User: The target is Endopeptidase La from Mycobacteriales, possibly just one domain of it.

Target sequence: MPILPMFPLGTALLPGAGLPLHVFEPRYQQLVHDCMAAPDGPRFGVVLIARGREVGGGEQRNDVGTVARILLDTEIGNGRHVLECVAEERIRVVSWLPDDPYPRAEVEAWPDTGSGPVDLSPLLGSLERLYDLLDRLTEGNAPPPPSPSELPDDPGERLFAIARHVPMGEADRYAVLSTPGPAERLEVLTESVATAIDLASWKLQN

Starting binder sequence: MFLLVIDRLRKKGLSEEEIAEVFDEAVEIKKEEAKRQGALEESQKMEALLKVMEEKGLPDEELKEKYKKKVAFR

Here is the predicted structure of the unmutated complex.
Amino acid sequence: MPILPMFPLGTALLPGAGLPLHVFEPRYQQLVHDCMAAPDGPRFGVVLIARGREVGGGEQRNDVGTVARILLDTEIGNGRHVLECVAEERIRVVSWLPDDPYPRAEVEAWPDTGSGPVDLSPLLGSLERLYDLLDRLTEGNAPPPPSPSELPDDPGERLFAIARHVPMGEADRYAVLSTPGPAERLEVLTESVATAIDLASWKLQN
Amino acid sequence: MFLLVIDRLRKKGLSEEEIAEVFDEAVEIKKEEAKRQGALEESQKMEALLKVMEEKGLPDEELKEKYKKKVAFR
């Protein structure tokens, strides 16, 4: 079971997402150095920080996360790094190890379970409605929604790709990340889009 | 956008150490998140970066516009 450097962050990282980071704390400067020297390529795990910021010894951590690969490491002065990363596979934390000096964990890949077709038509309709609202809220400055031809063929991956285009809070994003497969993910994401529609509608009326 | 910020600061004549200082000052604005994480993701610090640039007499209207468009979807 592989041991991975781990980076607890204030964002839930969905597979396929970009992750631009400014790294300044010495223990995480060491994480970057170790990742860039790794023979298997520069990879680390990301988990959303659980609540409890006042707990001594650091943050509380969730056990579902995502592998990030460093695509570009730009060093600026004073040992600071600016990273461009991309999210790869979803993982579960099997066990946390003592920090040395950064968090480390035994992890396993967590692929989707379940199979069979899912009907995305209602979700795609709701997404179109959301983007109409966002276009009005931004007075025509909204980026375009994703083209259907740009989305992955696999239903589970397609739902993660759609989720990357929906505004939501990090707890909701973590709920999407934590779904075991396409059917559950469709259900959770449909709720998140409905919430986003309600919020956007409220902002337009008030 | 971090790389664009770095590029623009280099073109404005800042040294690598001065660029690091701009980024570190933005960390101070976000210090509660920084204390918790040890790093800041772009969505967490771009507003602070733009504020620090303004305070140092280095405003960049193109960066501001790109950020406004991006954050509208948050």

Expert: All structures and binding effects here are computed predictions, which only experiments could confirm.

User: What happens to the binder with L3→I, A34→S and A39→V? L3 rests against target T74 and E84, A34 against target F24, and A39 against target F7 and V23.

Expert: The modelled interaction is about as strong as before, so the starting sequence remains the template, the best design so far. I3 meets target L72, V82 and E84, and S34 stays on F24. V39 adds target L21 and H22, but binder Q37 and E42 lose hydrogen bonds to the target backbone. Gains and losses may cancel.

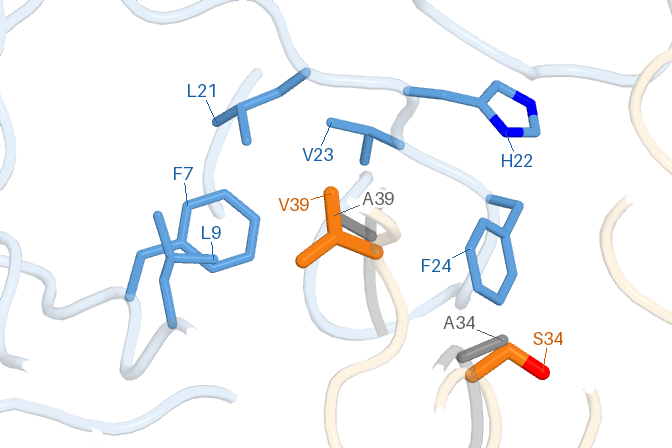
Binder A39→V and A34→S near target F7, L21, V23 and F24, with old side chains gray, new ones orange and target residues blue. The close-ups each come from a single predicted structure, whose polar contacts are dashed; a bond that most other predictions lack is treated as absent in the text.

User: How about R10→Q with L40→F? Binder R10 only grazes target T74 and E75. L40, on a short strand, lies against target F24 and forms a backbone hydrogen bond with target H22.

Expert: The modelled interface deteriorates, and no reliable binding pose emerges. A phenyl ring may crowd the paired backbones, though the loss of arginine could also matter.

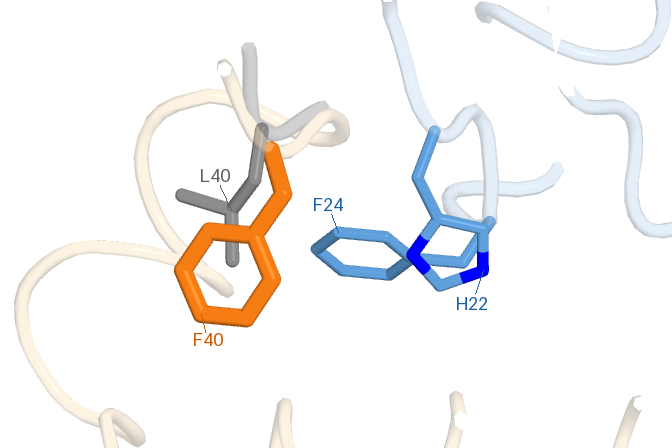
Binder L40→F beside target H22 and F24.

User: And L40→V with F23→Y? Binder F23, in helix 2, sits against target H22, I76 and V82.

Expert: This pair weakens the modelled interaction and leaves the binder's placement uncertain. Tyrosine might push a hydroxyl into a largely nonpolar patch, while valine shortens the side chain facing target F24. Either could be responsible.

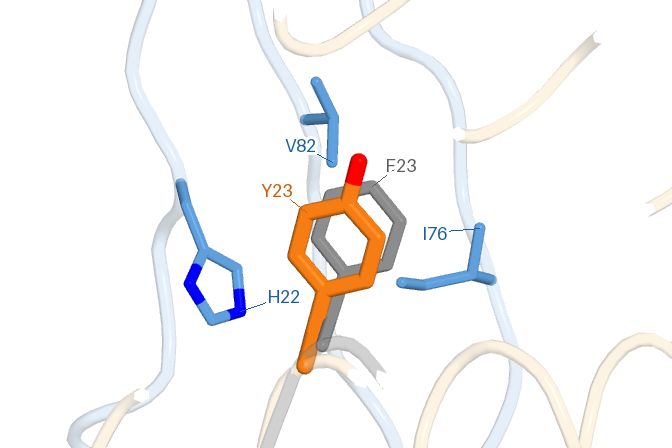
Binder F23→Y with target H22, I76 and V82.

User: What about A20→K and F73→A? Binder A20 touches target I76, G77 and N78, while F73, in helix 4, lies against target Y131, L134 and P143.

Expert: The modelled interaction gets weaker, again without a dependable pose. Alanine removes the ring from a hydrophobic patch, and lysine may be hard to fit so near the target backbone.

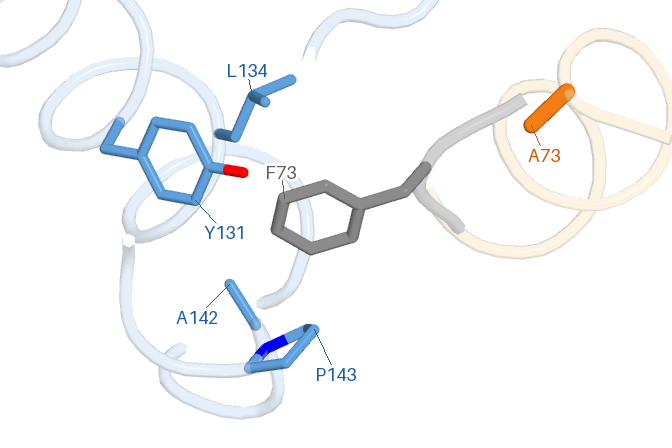
Binder F73→A, laid onto the template's pose, with target Y131, L134 and P143.

User: Suppose the binder takes L40→H and K56→R. L40 contacts target H22 and F24, and K56, in helix 3, has no lasting contact with the target.

Expert: The modelled interface improves greatly, and this design becomes the template. H40 keeps the same backbone bond and packing, R56 still has no steady partner, and binder Q37 loses its contacts with target L9 and G10. These contacts don't explain the gain, and neither mutation can be singled out.

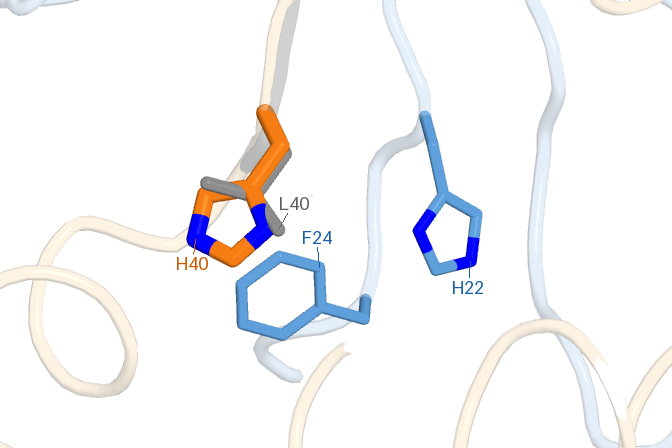
Binder L40→H beside target H22 and F24.

User: What do A20→G, H40→L and E41→T do? In the template, binder A20 touches target I76 and G77, H40 contacts target H22 and F24, and E41 rests on target T11.

Expert: They strengthen the modelled interaction, and all three carry forward along with R56. L40 keeps the contacts histidine had, while G20 and T41 only brush the target. Elsewhere, binder D24, A34 and Q37 gain packing against target R80, F24 and L9, respectively. Smaller side chains at 20 and 41 may let helix 2 settle better. Histidine at 40 is evidently not essential.

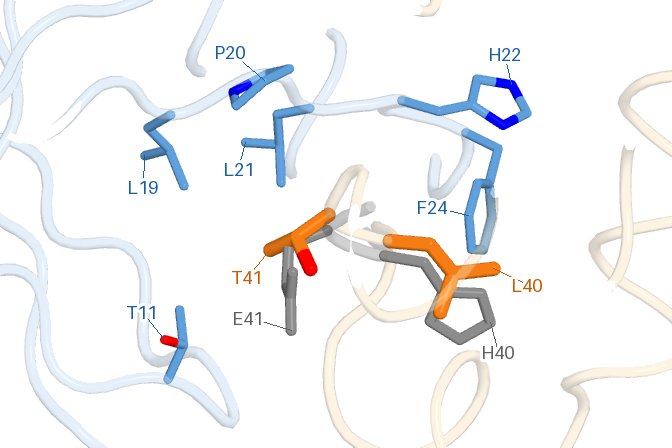
Binder H40→L and E41→T near target T11, P20, H22 and F24.

User: How does the binder fare with K35→R, Q44→E and K69→Y? K35 has no steady target partner, Q44 skims target G10, and K69 skims target N141 and P143.

Expert: The modelled interface is essentially unchanged, and the template stays. Y69 now lies against target T138 and N141, while R35 and E44 engage no more than their predecessors. Extra contact at this edge seems to add little.

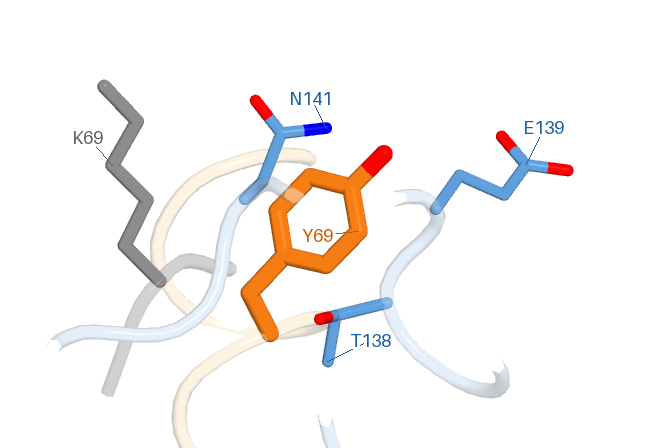
Binder K69→Y near target T138, E139 and N141.

User: What about E42→M with Q44→Y? Binder E42, in helix 3, touches target P20 and shares a backbone hydrogen bond with it. Q44 just reaches target G10.

Expert: The modelled interaction gets much weaker. M42 still touches P20 but lacks the hydrogen bond, and Y44 finds no steady partner. Binder G38 also loses its backbone bonds to target F24 and E25, and A39 loses target L21. Backbone pairing depends on precise geometry, so these side chains may disturb it indirectly.

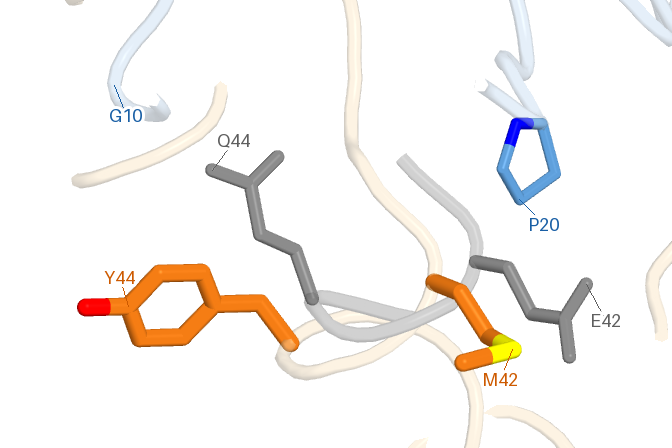
Binder E42→M and Q44→Y with target G10 and P20.

User: And F2→W with K69→R? Binder F2, in helix 1, nestles against target P20, L21, H22 and V82. K69 makes only glancing contact with target N141 and P143.

Expert: Here the modelled interface deteriorates. R69 packs against N141, but W2 keeps only P20 and V82. Binder L3 also loses target E84, and K45 no longer packs against target H22. The larger indole probably fits this site less well than a phenyl ring.

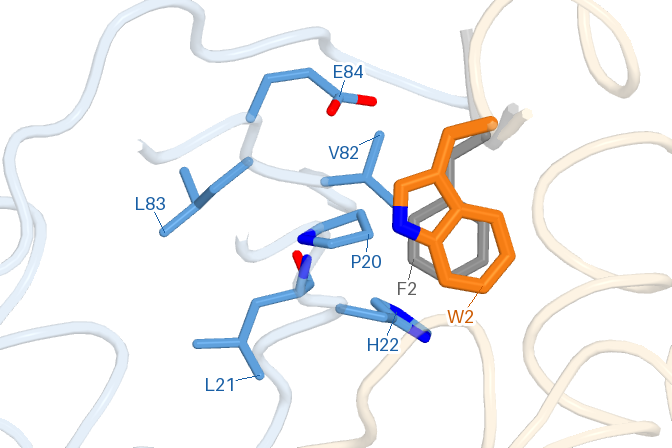
Binder F2→W near target P20, L21, H22 and V82.

User: What follows from I6→F, D24→E and A39→G? Binder I6 touches target I76 and V82, D24 forms a salt bridge with target R80, and A39 sits against target F7, L21 and V23.

Expert: The modelled interaction weakens sharply, and no trustworthy pose remains. Glycine removes a packed methyl group and makes the strand more flexible, phenylalanine may crowd I76, and glutamate changes the reach of the salt bridge. Their effects can't be separated.

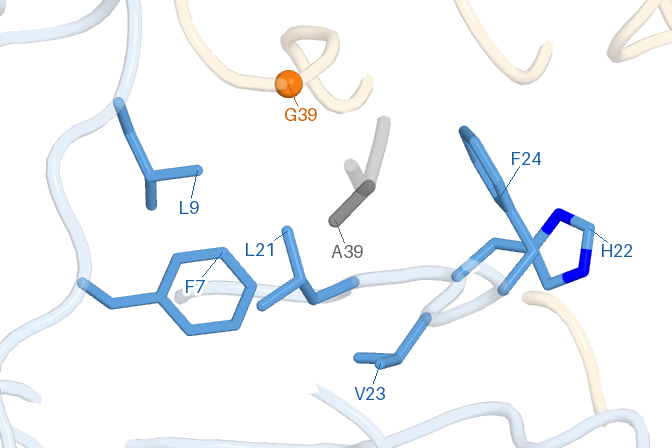
Binder A39→G, laid onto the template's pose, with target F7, L21 and V23.

User: What about E16→N and E21→D, both in binder helix 2? E16 lightly brushes target E75, I76 and G77, and E21 has no stable target contact.

Expert: With these the modelled interface improves, making this design the template. N16 packs against I76 and forms a backbone hydrogen bond with G77, while D21 hydrogen-bonds to target N78. Binder K69 gains target N141, though D24 packs less against target R80. The shorter side chains seem to suit this stretch, and removing a negative charge near E75 may help.

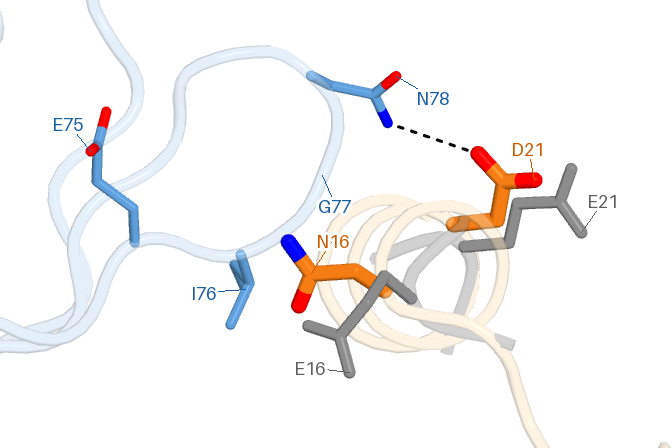
Binder E16→N and E21→D along target E75, I76, G77 and N78.

User: And N16→D with G20→A? Binder N16 holds target I76 and G77, and G20 is only just in contact with target I76, G77 and N78.

Expert: There is little net change in the modelled interaction, so the template stands. A20 packs against I76 and G77, but D16 hardly reaches the target, and binder D21 and D24 lose their hydrogen bonds to N78. The added packing may offset the lost polar contacts.

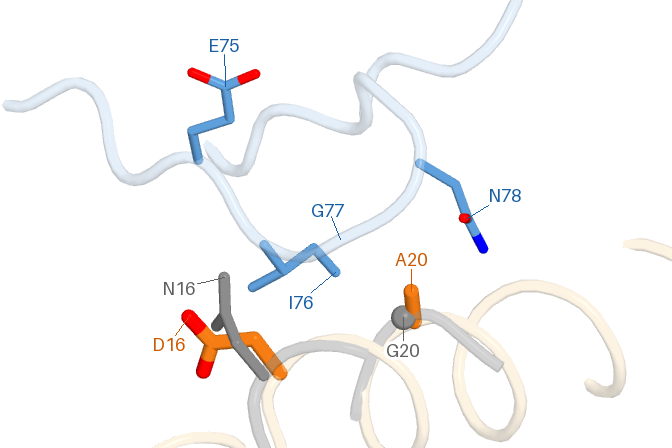
Binder N16→D and G20→A along target E75, I76, G77 and N78.

User: What happens with A39→W and E42→I? Binder A39 is tucked against target F7, L21 and V23, and E42 has its packing and backbone bond with target P20.

Expert: The modelled interface deteriorates badly, and the binder shifts position. W39 lies against target G10 and I49 instead, and I42 touches P20 without the hydrogen bond. Binder A34 loses target F24, and Q37 loses target L9 and G10. Tryptophan is probably too big for alanine's niche, although I42 may contribute.

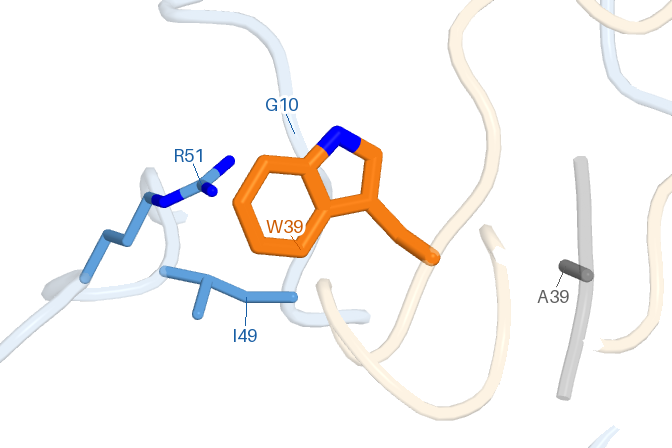
Binder A39→W near target G10, I49 and R51, with the template laid onto this design's pose.

User: How about A34→L and F73→L? Binder A34 touches target F24, and F73 now spans target Y131, L134, P143 and P167.

Expert: The result is a much weaker modelled interaction with no convincing pose. Leucine may be too bulky beside F24 at position 34, yet too small to replace the ring at 73.

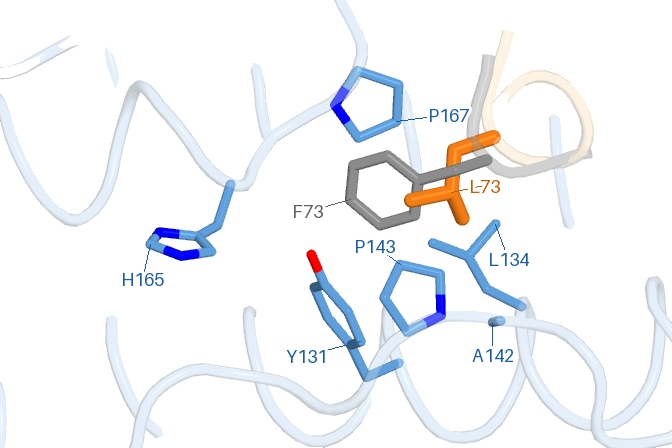
Binder F73→L near target Y131, L134, P143 and P167.

User: What if F73→L comes with D21→Q and Q37→N instead? Binder D21 hydrogen-bonds to target N78, while Q37 touches target L9 and hydrogen-bonds to the backbone of target G10.

Expert: Again the modelled interaction gets far weaker. L73 keeps target L134 and P143 but loses Y131 and P167. Q21 has no steady partner, and N37 only grazes target I49, perhaps being too short to reach G10. Binder G38 also loses its backbone bond to target F24. All three sites give up contacts, so no single mutation takes the blame.

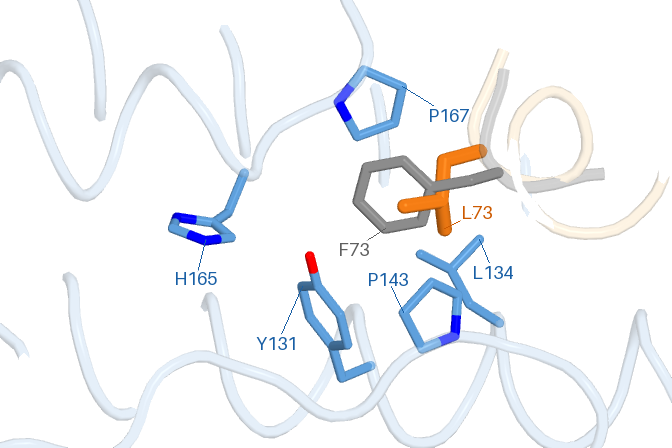
Binder F73→L with target Y131, L134, H165, P143 and P167.

User: And G20→Q together with A39→W? Binder G20 skims target I76 to N78, and A39 rests against target F7, L21 and V23.

Expert: The modelled interface deteriorates severely, and the binder has no well-defined placement. Both mutations add bulk where the chains come close. This fits the idea that 39 has no room for tryptophan, though glutamine may also interfere.

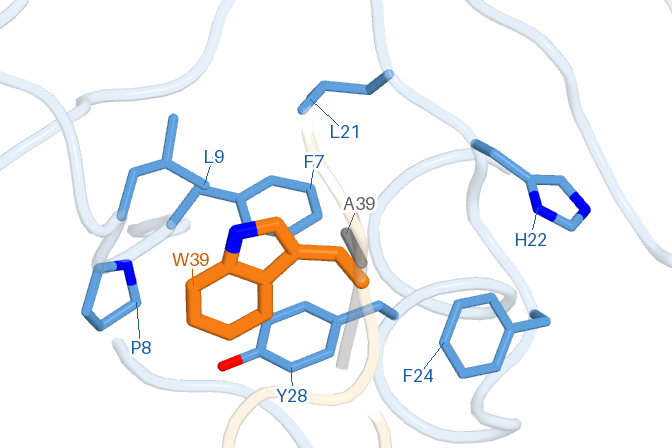
Binder A39→W near target F7, L9, L21 and F24.

User: What about F2→V with G20→S? Binder F2 covers target P20, L21, H22 and V82, while G20 has its light contact with target I76 to N78.

Expert: A large drop in modelled interaction strength follows, with no credible pose. Valine probably cannot fill the space the ring occupies. Serine is a modest change at 20, where alanine seems tolerated, so F2→V is the likelier cause, but it isn't isolated.

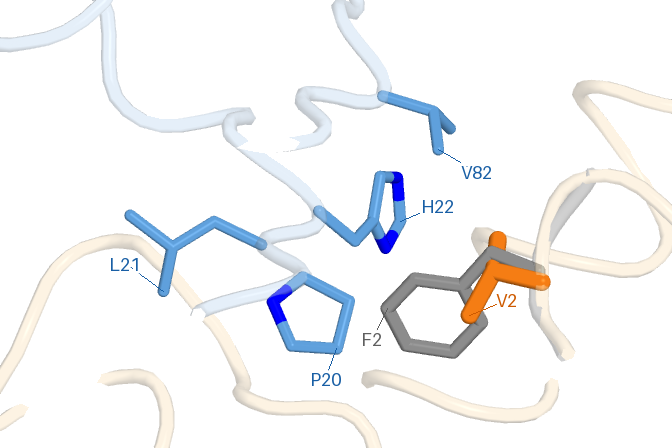
Binder F2→V with target P20, L21, H22 and V82.

User: What do L40→V and F73→Q do? Binder L40 pairs with target H22 and rests on target F24, and F73 covers target Y131, L134, P143 and P167.

Expert: They make the modelled interaction much weaker. V40 keeps its backbone bond and packs against both H22 and F24, whereas Q73 retains only P143. Binder A39 loses target L21, E42 loses its bond to target P20, and K69 loses target N141. A polar amide likely suits the hydrophobic patch poorly, and valine may also unsettle the strand.

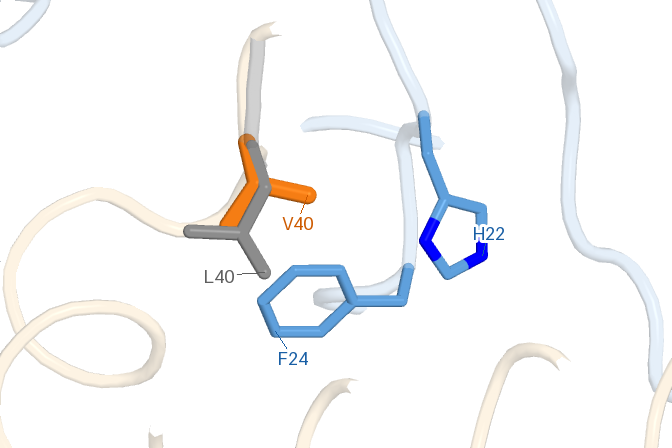
Binder L40→V beside target H22 and F24.

User: Which design comes out best overall?

Expert: The one that introduces E16→N and E21→D. It also carries A20→G, E41→T and K56→R, with leucine restored at 40. Its modelled interaction is far stronger than the starting binder's, and its interface is predicted with confidence.

Final binder sequence: MFLLVIDRLRKKGLSNEEIGDVFDEAVEIKKEEAKRQGALTESQKMEALLKVMEERGLPDEELKEKYKKKVAFR

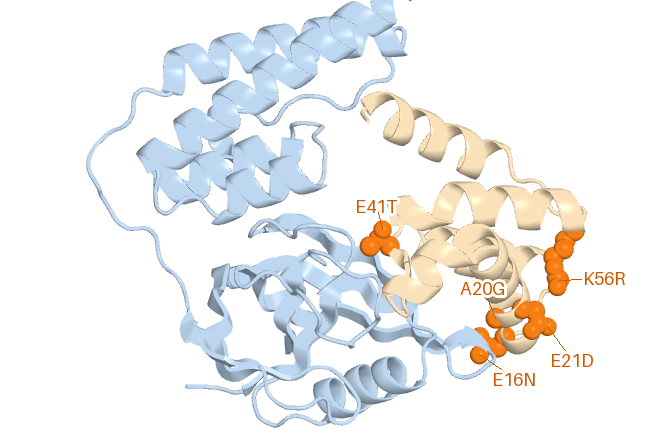
The whole final complex, with the target pale blue, the binder pale orange and side chains that differ from the start as orange spheres.

User: What does this target want from a binder?

Expert: The predictions favor backbone pairing by binder G38, L40 and E42 with the target stretch from P20 to E25. Position 39 suits a small hydrophobic side chain, alanine or perhaps valine, and 40 accepts leucine or histidine. Nearby, they favor a small residue at 34 against target F24, and glutamine at 37 reaching target G10.

They also favor phenylalanine at binder positions 2 and 23, against target H22 and V82, and at 73, against target Y131, L134, P143 and P167. Along target I76 to R80, the preferred binder residues are I6 for packing, glycine or alanine at 20, and short polar N16, D21 and D24.

The changes to avoid, according to the predictions, are replacing those phenylalanines, putting tryptophan or glycine at 39, lengthening the side chain at 20, and placing hydrophobic residues at 42. Every design combines mutations, so these preferences for individual positions remain inferences.